User: The target is a STAS/SEC14 domain-containing protein from Ignavibacteriota.

Target sequence: MKEKGMKNREKLDQLEKIKLIEALDLDEETSIRFFARRNDSKKEIQELEMKAEDIISELEKSFNSENKNQSENQKQLISEMLKTRESIELKRNQFISSIYDILTVEQIGRLIVFEKKFRDEIRQVLFDKKRH

Starting nanobody, numbered sequentially: EVQLVESGGGLVQPGGSLRLSCAASDYFLSKRSMGWYRQAPGKGREFVAAISRRRVQIYADSVKGRFTISRDNSKNTVYLQMNSLRAEDTAVYYCAAPGREPLLGFYWGQGTQVTVSS

In silico complex, binder last:
């Protein structure tokens, strides 16, 4: 079970890498530097996304609690969610700011567009699988 | 219309070599990436190798050190040199050209059969 999920993620990571190298017109040296920093950033963001999932789970549990004093717990969870969202955006912005020594301004612009399109197309593929 | 034509497949003994070619038309290889995928019976297509216009090479772990991808822009052709072939390399090999719209799309060739057998 875990092995099948890892294979699909590895295929998506490989596809993304191939498409990024073309979209950004990377040479070998730039590719090595860029993907090293990108991997570090992705790991940090994934950890924060997992924290956000945990907060969602705790909020769901609070709605089913028989303890009527859940309002303060819910305030704290909401505050932590907002801080987690801010941290994710900060990490995304920090990555972009960190790569001006690796990529040109045009390449960074192309990266921003690429990430939007890649994400949207992944969502569309998953939607089409469910309908077909 | 983009067309990709593979050639060079065949039957070869384990440890042998083959060189695949992919001639492209209506696709400017000098400005684009190209790659190879393969499909064994009953399995999905899997990535083998790719080369960018700036000659950045990517290989699947299973073929690193045995396969070499290269390009000849003057002939609008990409090559896959396959050495030290193994039975598990048996598959139909497809030349693939990444599309830009949709981003996840590829143009595919017809495929060429590679069979590694005693």
């Amino acid at each position: 079970m875990k092995e099948k999920g890892m294979k699909n993620r590895e295929k998506l990571d490989q596809l993304e890498k191939i498409k990024l190298i073309e979209a950004l017109d990377l040479d070998e040296e730039t590719s090595i530097r860029f993907f090293a920093r990108r991997n570090d950033s992705k790991k940090e963001i994934q950890e924060l996304e997992m924290k956000a999932e945990d907060i969602i789970s705790e909020l769901e549990k609070s709605f089913n609690s028989e303890n009527k004093n859940q309002s303060e717990n819910q305030k704290q969870l909401i505050s932590e969610m907002l801080k987690t969202r801010e941290s994710i955006e900060l990490k995304r912005n920090q990555f972009i700011s960190s790569i001006y020594d690796i990529l040109t301004v045009e390449q960074i612009g192309r990266l921003i567009v690429f990430e939007k399109k890649f994400r949207d197309e992944i969502r569309q593929v998953l939607f089409d699988k469910k309908r077909h | 219309e983009v067309q990709l034509v593979e050639s060079g497949g065949g039957l070869v003994q384990p440890g042998g070599s083959l060189r695949l070619s992919c001639a492209a038309s209506d696709y400017f290889l000098s400005k684009r990436s190209m790659g190879w995928y393969r499909q064994a019976p009953g399995k999905g297509r899997e990535f083998v190798a790719a080369i960018s216009r700036r000659r950045v090479q990517i290989y699947a772990d299973s073929v690193k050190g045995r396969f070499t991808i290269s390009r000849d822009n003057s002939k609008n052709t990409v090559y896959l040199q396959m050495n030290s072939l193994r039975a598990e390399d048996t598959a139909v090999y497809y030349c693939a050209a990444p599309g830009r719209e949709p981003l996840l799309g590829f143009y595919w060739g017809q495929g060429t059969q590679v069979t590694v057998s005693s």

All structures and binding outcomes here are computed, and none is measured.

What does P102R do in the binder's CDR3?

Reply: Predicted affinity rises, making this the running best. Proline only grazes target E121, whereas arginine packs against it, although binder P98 and G99 lose contact with target K19. The longer reach or a freer backbone may explain the gain.

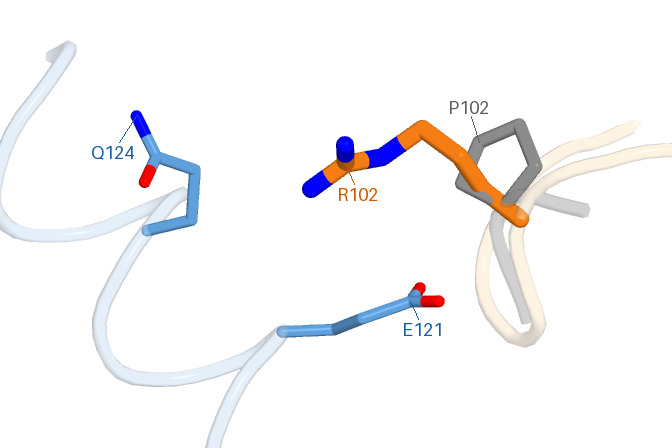
P102R beside target E121 and Q124, with the old side chain gray, the new one orange and target residues blue. Here and below, any dashes link polar atoms that lie close in one sampled model; the text goes by what most predictions agree on, which may be fewer bonds.

User: And R54Y+L104E?

Reply: The pair is predicted to be severely damaging, and no reliable pose emerges. In CDR2, R54 loses the charge that pairs with target D25. In CDR3, an acid replaces the leucine lying against target L15, F118, E121 and I122. Either could be responsible.

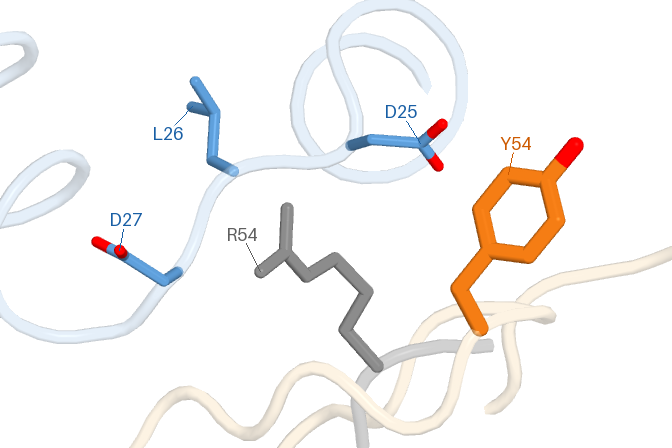
R54Y with target D25, L26 and D27.

User: What about R54K+L103W?

Reply: Predicted affinity falls sharply, again without a trustworthy pose. Lysine keeps the charge but may not reproduce arginine's hydrogen bonding, while tryptophan may be too bulky for L103's place among target K19, F114, K117 and F118.

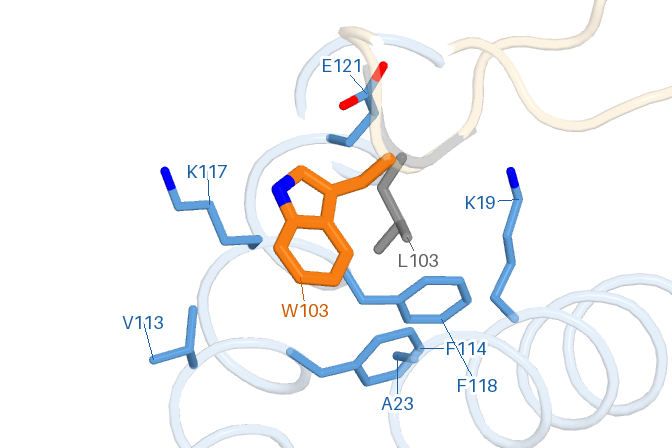
L103W with target K19, A23, V113, F114, K117, F118 and E121.

User: How does S33T+G99N fare?

Reply: It is predicted to stabilize the complex and becomes the running best. In CDR1, serine simply rests against target E22, while threonine adds side-chain and backbone hydrogen bonds to it. Position 99 has no lasting target contact before or after, but could contribute by shaping CDR3.

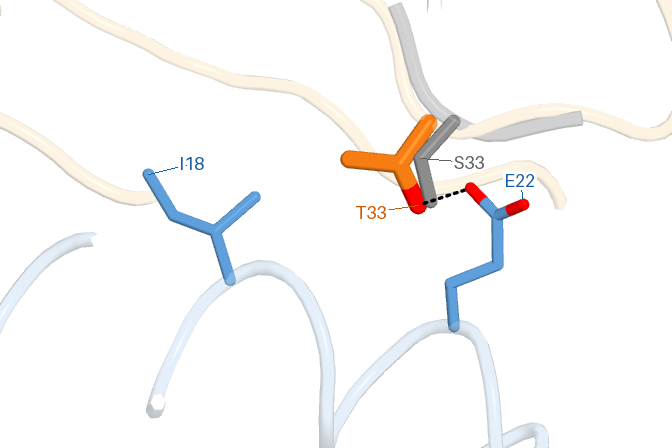
S33T with target I18 and E22.

User: What happens with I58K+P98Q?

Reply: This variant is a much poorer predicted binder. In CDR2, I58 covers target I18 and I21, but lysine keeps only I21, plausibly a poor trade on a hydrophobic patch. Q98 gains a hydrogen bond to target K19, and the salt bridge with target E22 passes from binder R32 to R100.

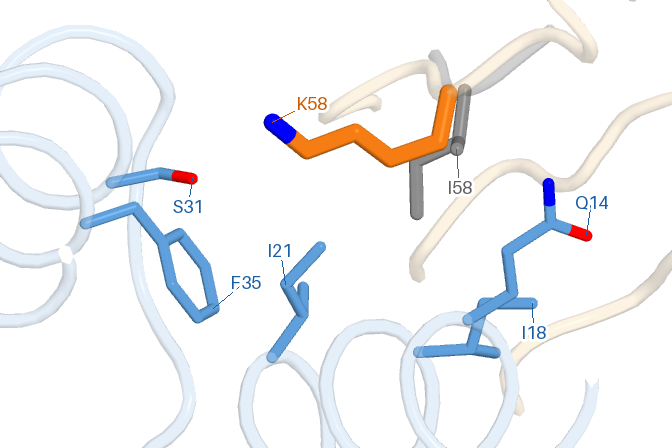
I58K with target Q14, I18, I21, S31 and F35.

User: And A50L, in CDR2?

Reply: It is predicted to be harmful. Both alanine and leucine touch target I18, and the binder even gains contacts elsewhere, so the contacts leave the loss unexplained. There may be little room for a larger side chain.

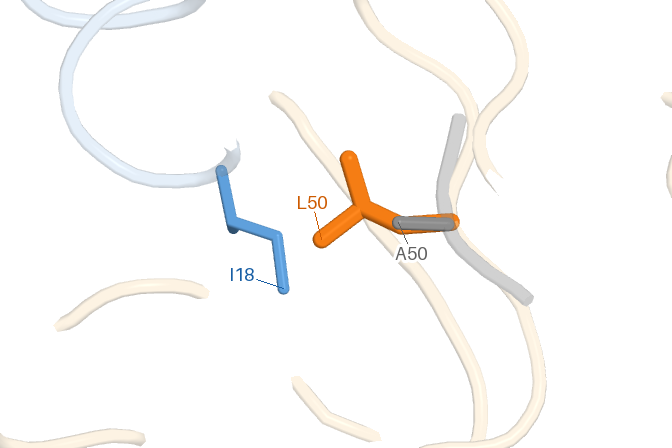
A50L with target I18.

User: What does R54Y+G105S do?

Reply: Predicted affinity falls steeply, and the pose is too uncertain to interpret. In the running best, R54 forms a salt bridge with target D27, which tyrosine cannot do. G105 hydrogen-bonds to target K19 through its backbone, an arrangement serine might disturb.

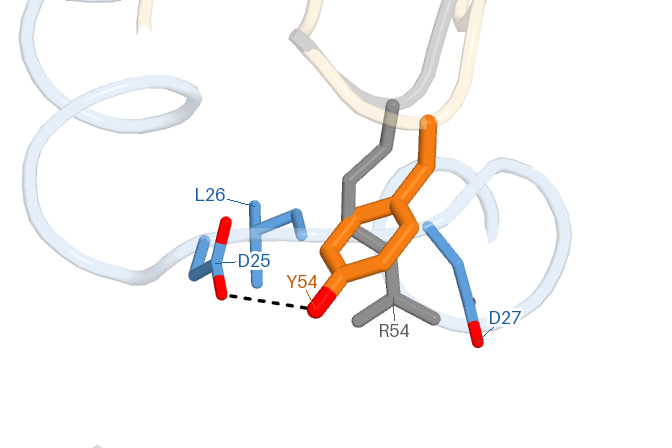
R54Y, from R54Y+G105S, with target D25, L26 and D27.

User: And R54Y alone?

Reply: It is predicted to destabilize the complex greatly. Tyrosine still packs against and hydrogen-bonds to target D25, but the D27 salt bridge disappears, as does binder T33's side-chain bond to target E22. This acidic loop appears to favor arginine, and R54Y could by itself account for both earlier losses involving it.

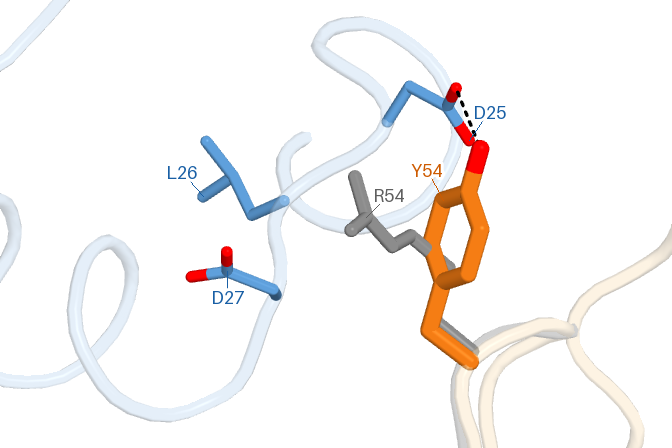
The single change R54Y with target D25, L26 and D27.

User: What about S52Y+L104F?

Reply: The combination is predicted to be very harmful and yields no dependable pose. In CDR2, S52 just brushes target I21 and L26, while L104 already sits against target L15, F118, E121 and I122. An aromatic ring could crowd either site.

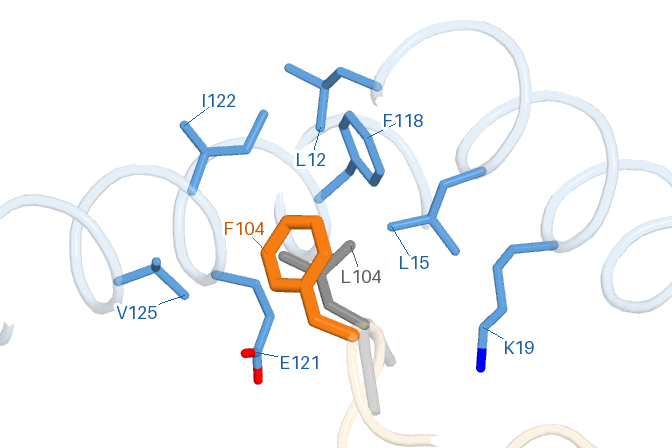
L104F with target L12, L15, K19, F118, E121, I122 and V125.

User: How does I58L+P98V compare?

Reply: It is a better predicted binder and becomes the running best. L58 retains target I18 and I21 and adds K17, while V98 packs against target K19 and E22, which proline hardly reaches. The backbones of binder N99 and R102 gain hydrogen bonds to K19, although L103 stops packing on it, and R100 replaces R32 as E22's salt-bridge partner. Closer nonpolar packing may help, but neither change can be credited separately.

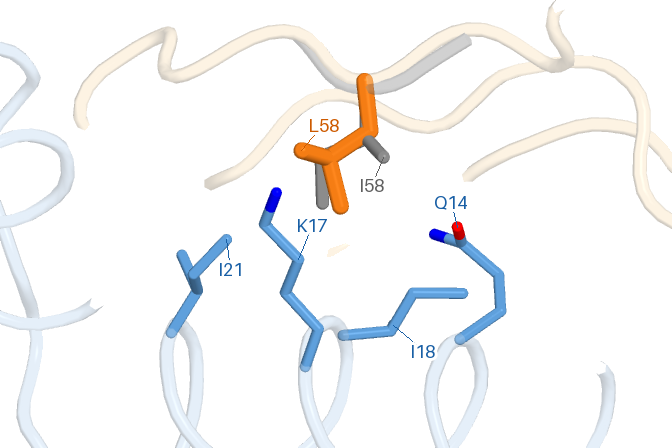
I58L with target Q14, K17, I18 and I21.

User: And T33H+G105S?

Reply: Predicted affinity falls. Histidine reaches target I18 and I21 and bonds to the I18 backbone, but gives up threonine's side-chain hydrogen bond to E22. S105 preserves the backbone bond to target K19. The lost E22 bond may matter, though serine could also strain the loop.

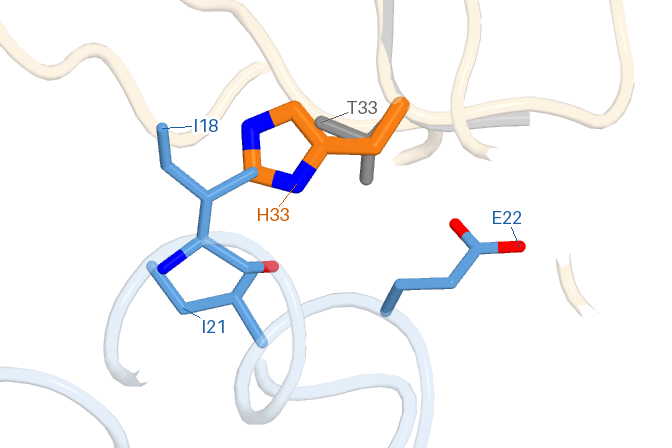
T33H with target I18, I21 and E22.

User: What does V98Q do?

Reply: It is predicted to be damaging. Glutamine packs against target K19 and E22 as valine does, but binder N99 and R102 lose their backbone bonds to K19, and F106 leaves target I18. Compact, branched valine may hold CDR3 in a more suitable shape.

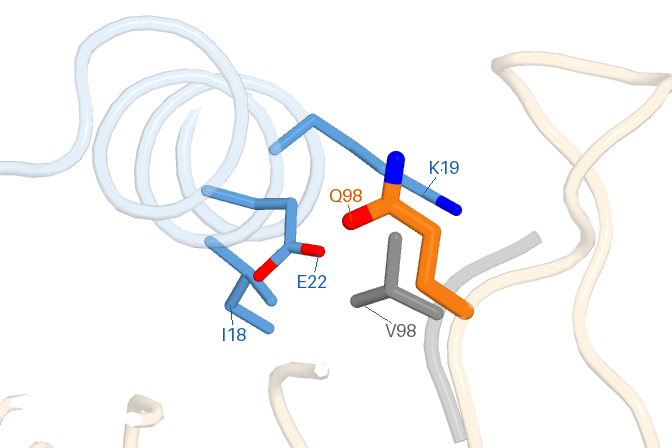
V98Q with target I18, K19 and E22.

User: What about L58I+N99P?

Reply: This variant is a poorer predicted binder. Isoleucine loses target K17, and proline scarcely meets target K19, where N99 makes a backbone bond. Binder R102 and L103 also lose backbone bonds, to target K19 and E121 respectively, and the E22 salt bridge returns to binder R32. Proline may distort CDR3, but its effect is not isolated.

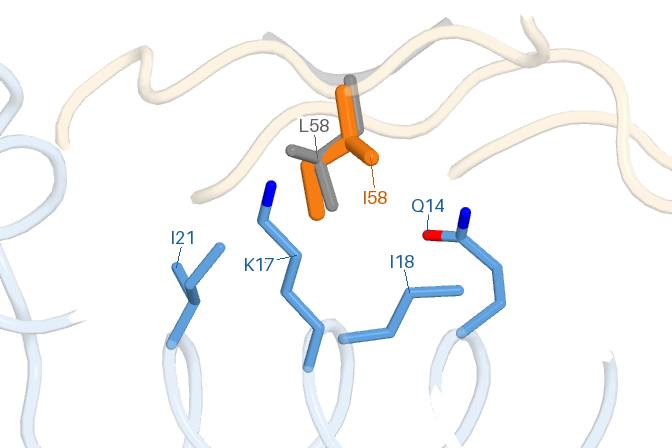
L58I with target Q14, K17, I18 and I21.

User: And F106I, in CDR3?

Reply: The change is predicted to destabilize the complex. Phenylalanine spans target L15, I18 and K19, whereas isoleucine reaches only L15. The broad ring seems to cover this face of the helix better.

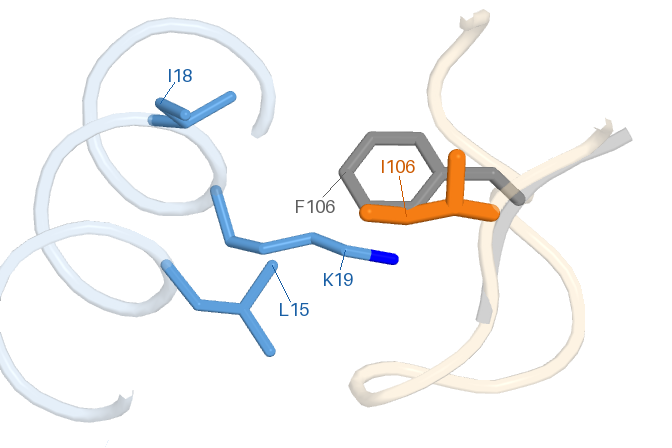
F106I with target L15, I18 and K19.

User: How does R102F fare?

Reply: It is predicted to be tolerated, with essentially no difference, so the running best keeps arginine. The backbone bond to target K19 gives way to packing against target E121. Positive charge therefore seems dispensable here, and the earlier gain from P102R may owe more to replacing proline.

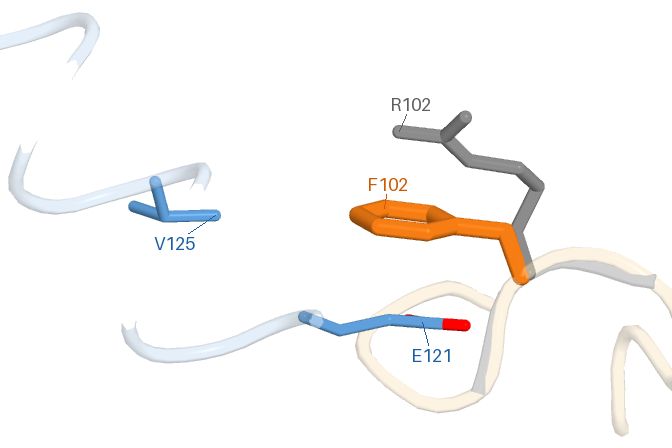
R102F with target E121 and V125.

User: What happens with L104F+F106Y?

Reply: Predicted affinity falls. F104 adds target L12 to leucine's packing partners but loses the backbone bond to target E121, and Y106 keeps only target L15, losing I18 and K19. Binder N99, R102 and L103 each lose a backbone bond too. The extra bulk or the hydroxyl may shift the loop.

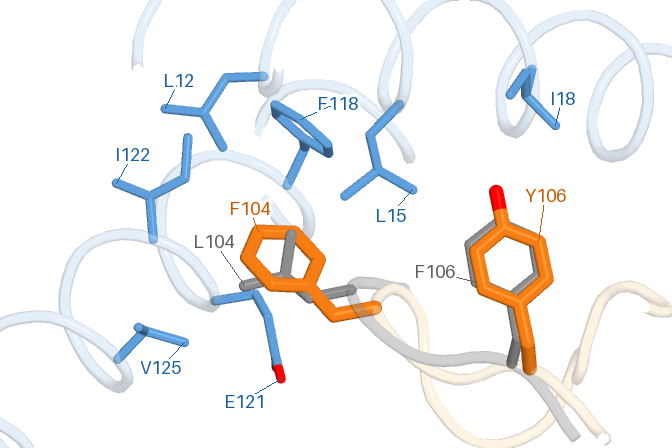
L104F+F106Y with target L12, L15, I18, F118, E121, I122 and V125.

User: And S52T?

Reply: It is predicted to be harmful. Threonine packs against target I21, which serine only skims, but binder V56 loses I21 and L58 loses target K17. The added methyl group may nudge these neighbors out of place.

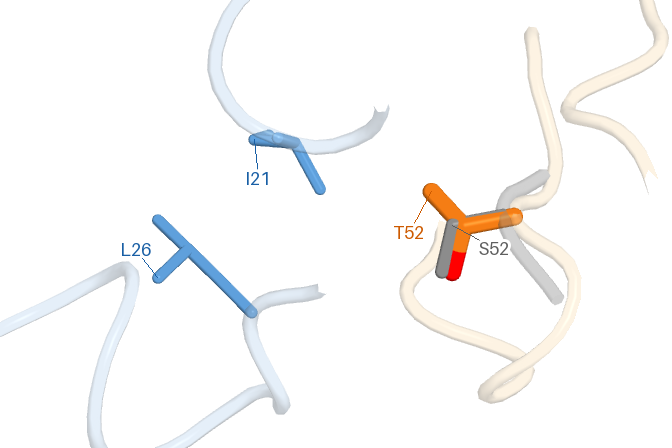
S52T with target I21 and L26.

User: Which design is best overall?

Reply: The one carrying S33T+I58L+P98V+G99N+P102R. It is a far better predicted binder than the start, with moderate confidence in its modelled interface.

Final sequence: EVQLVESGGGLVQPGGSLRLSCAASDYFLSKRTMGWYRQAPGKGREFVAAISRRRVQLYADSVKGRFTISRDNSKNTVYLQMNSLRAEDTAVYYCAAVNRERLLGFYWGQGTQVTVSS

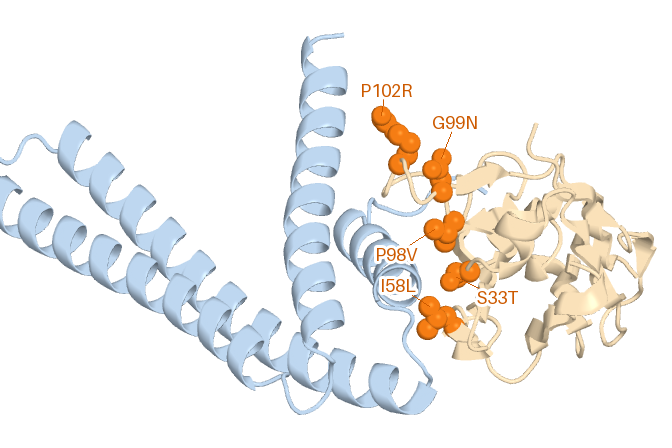
The whole final complex, with the target pale blue, the binder pale orange and side chains that differ from the start as orange spheres.

User: What does this target want from a binder?

Reply: The predictions favor nonpolar cover for its helices. Binder L103 and L104 lie against target L15, F114, F118 and I122, while F47, V56, L58 and F106 share the surface around target L15, I18 and I21. Leucine appears to suit positions 58, 103 and 104, and phenylalanine position 106.

They also favor matched polar partners: binder R53 and especially R54 for target D25 and D27, and T33 and R100 for target E22. Target K19 takes several hydrogen bonds from the CDR3 backbone, an arrangement that valine at binder position 98 seems to support. Position 102 accepts arginine or phenylalanine.

The single changes argue against tyrosine at binder position 54, glutamine at 98, isoleucine at 106 and larger side chains at 50 or 52. Lysine at 54 or 58, an acid at 104, aromatics at 103 or 104, histidine at 33, proline at 99, serine at 105 and tyrosine at 106 appear only in disfavored pairs, so the case against each is less certain.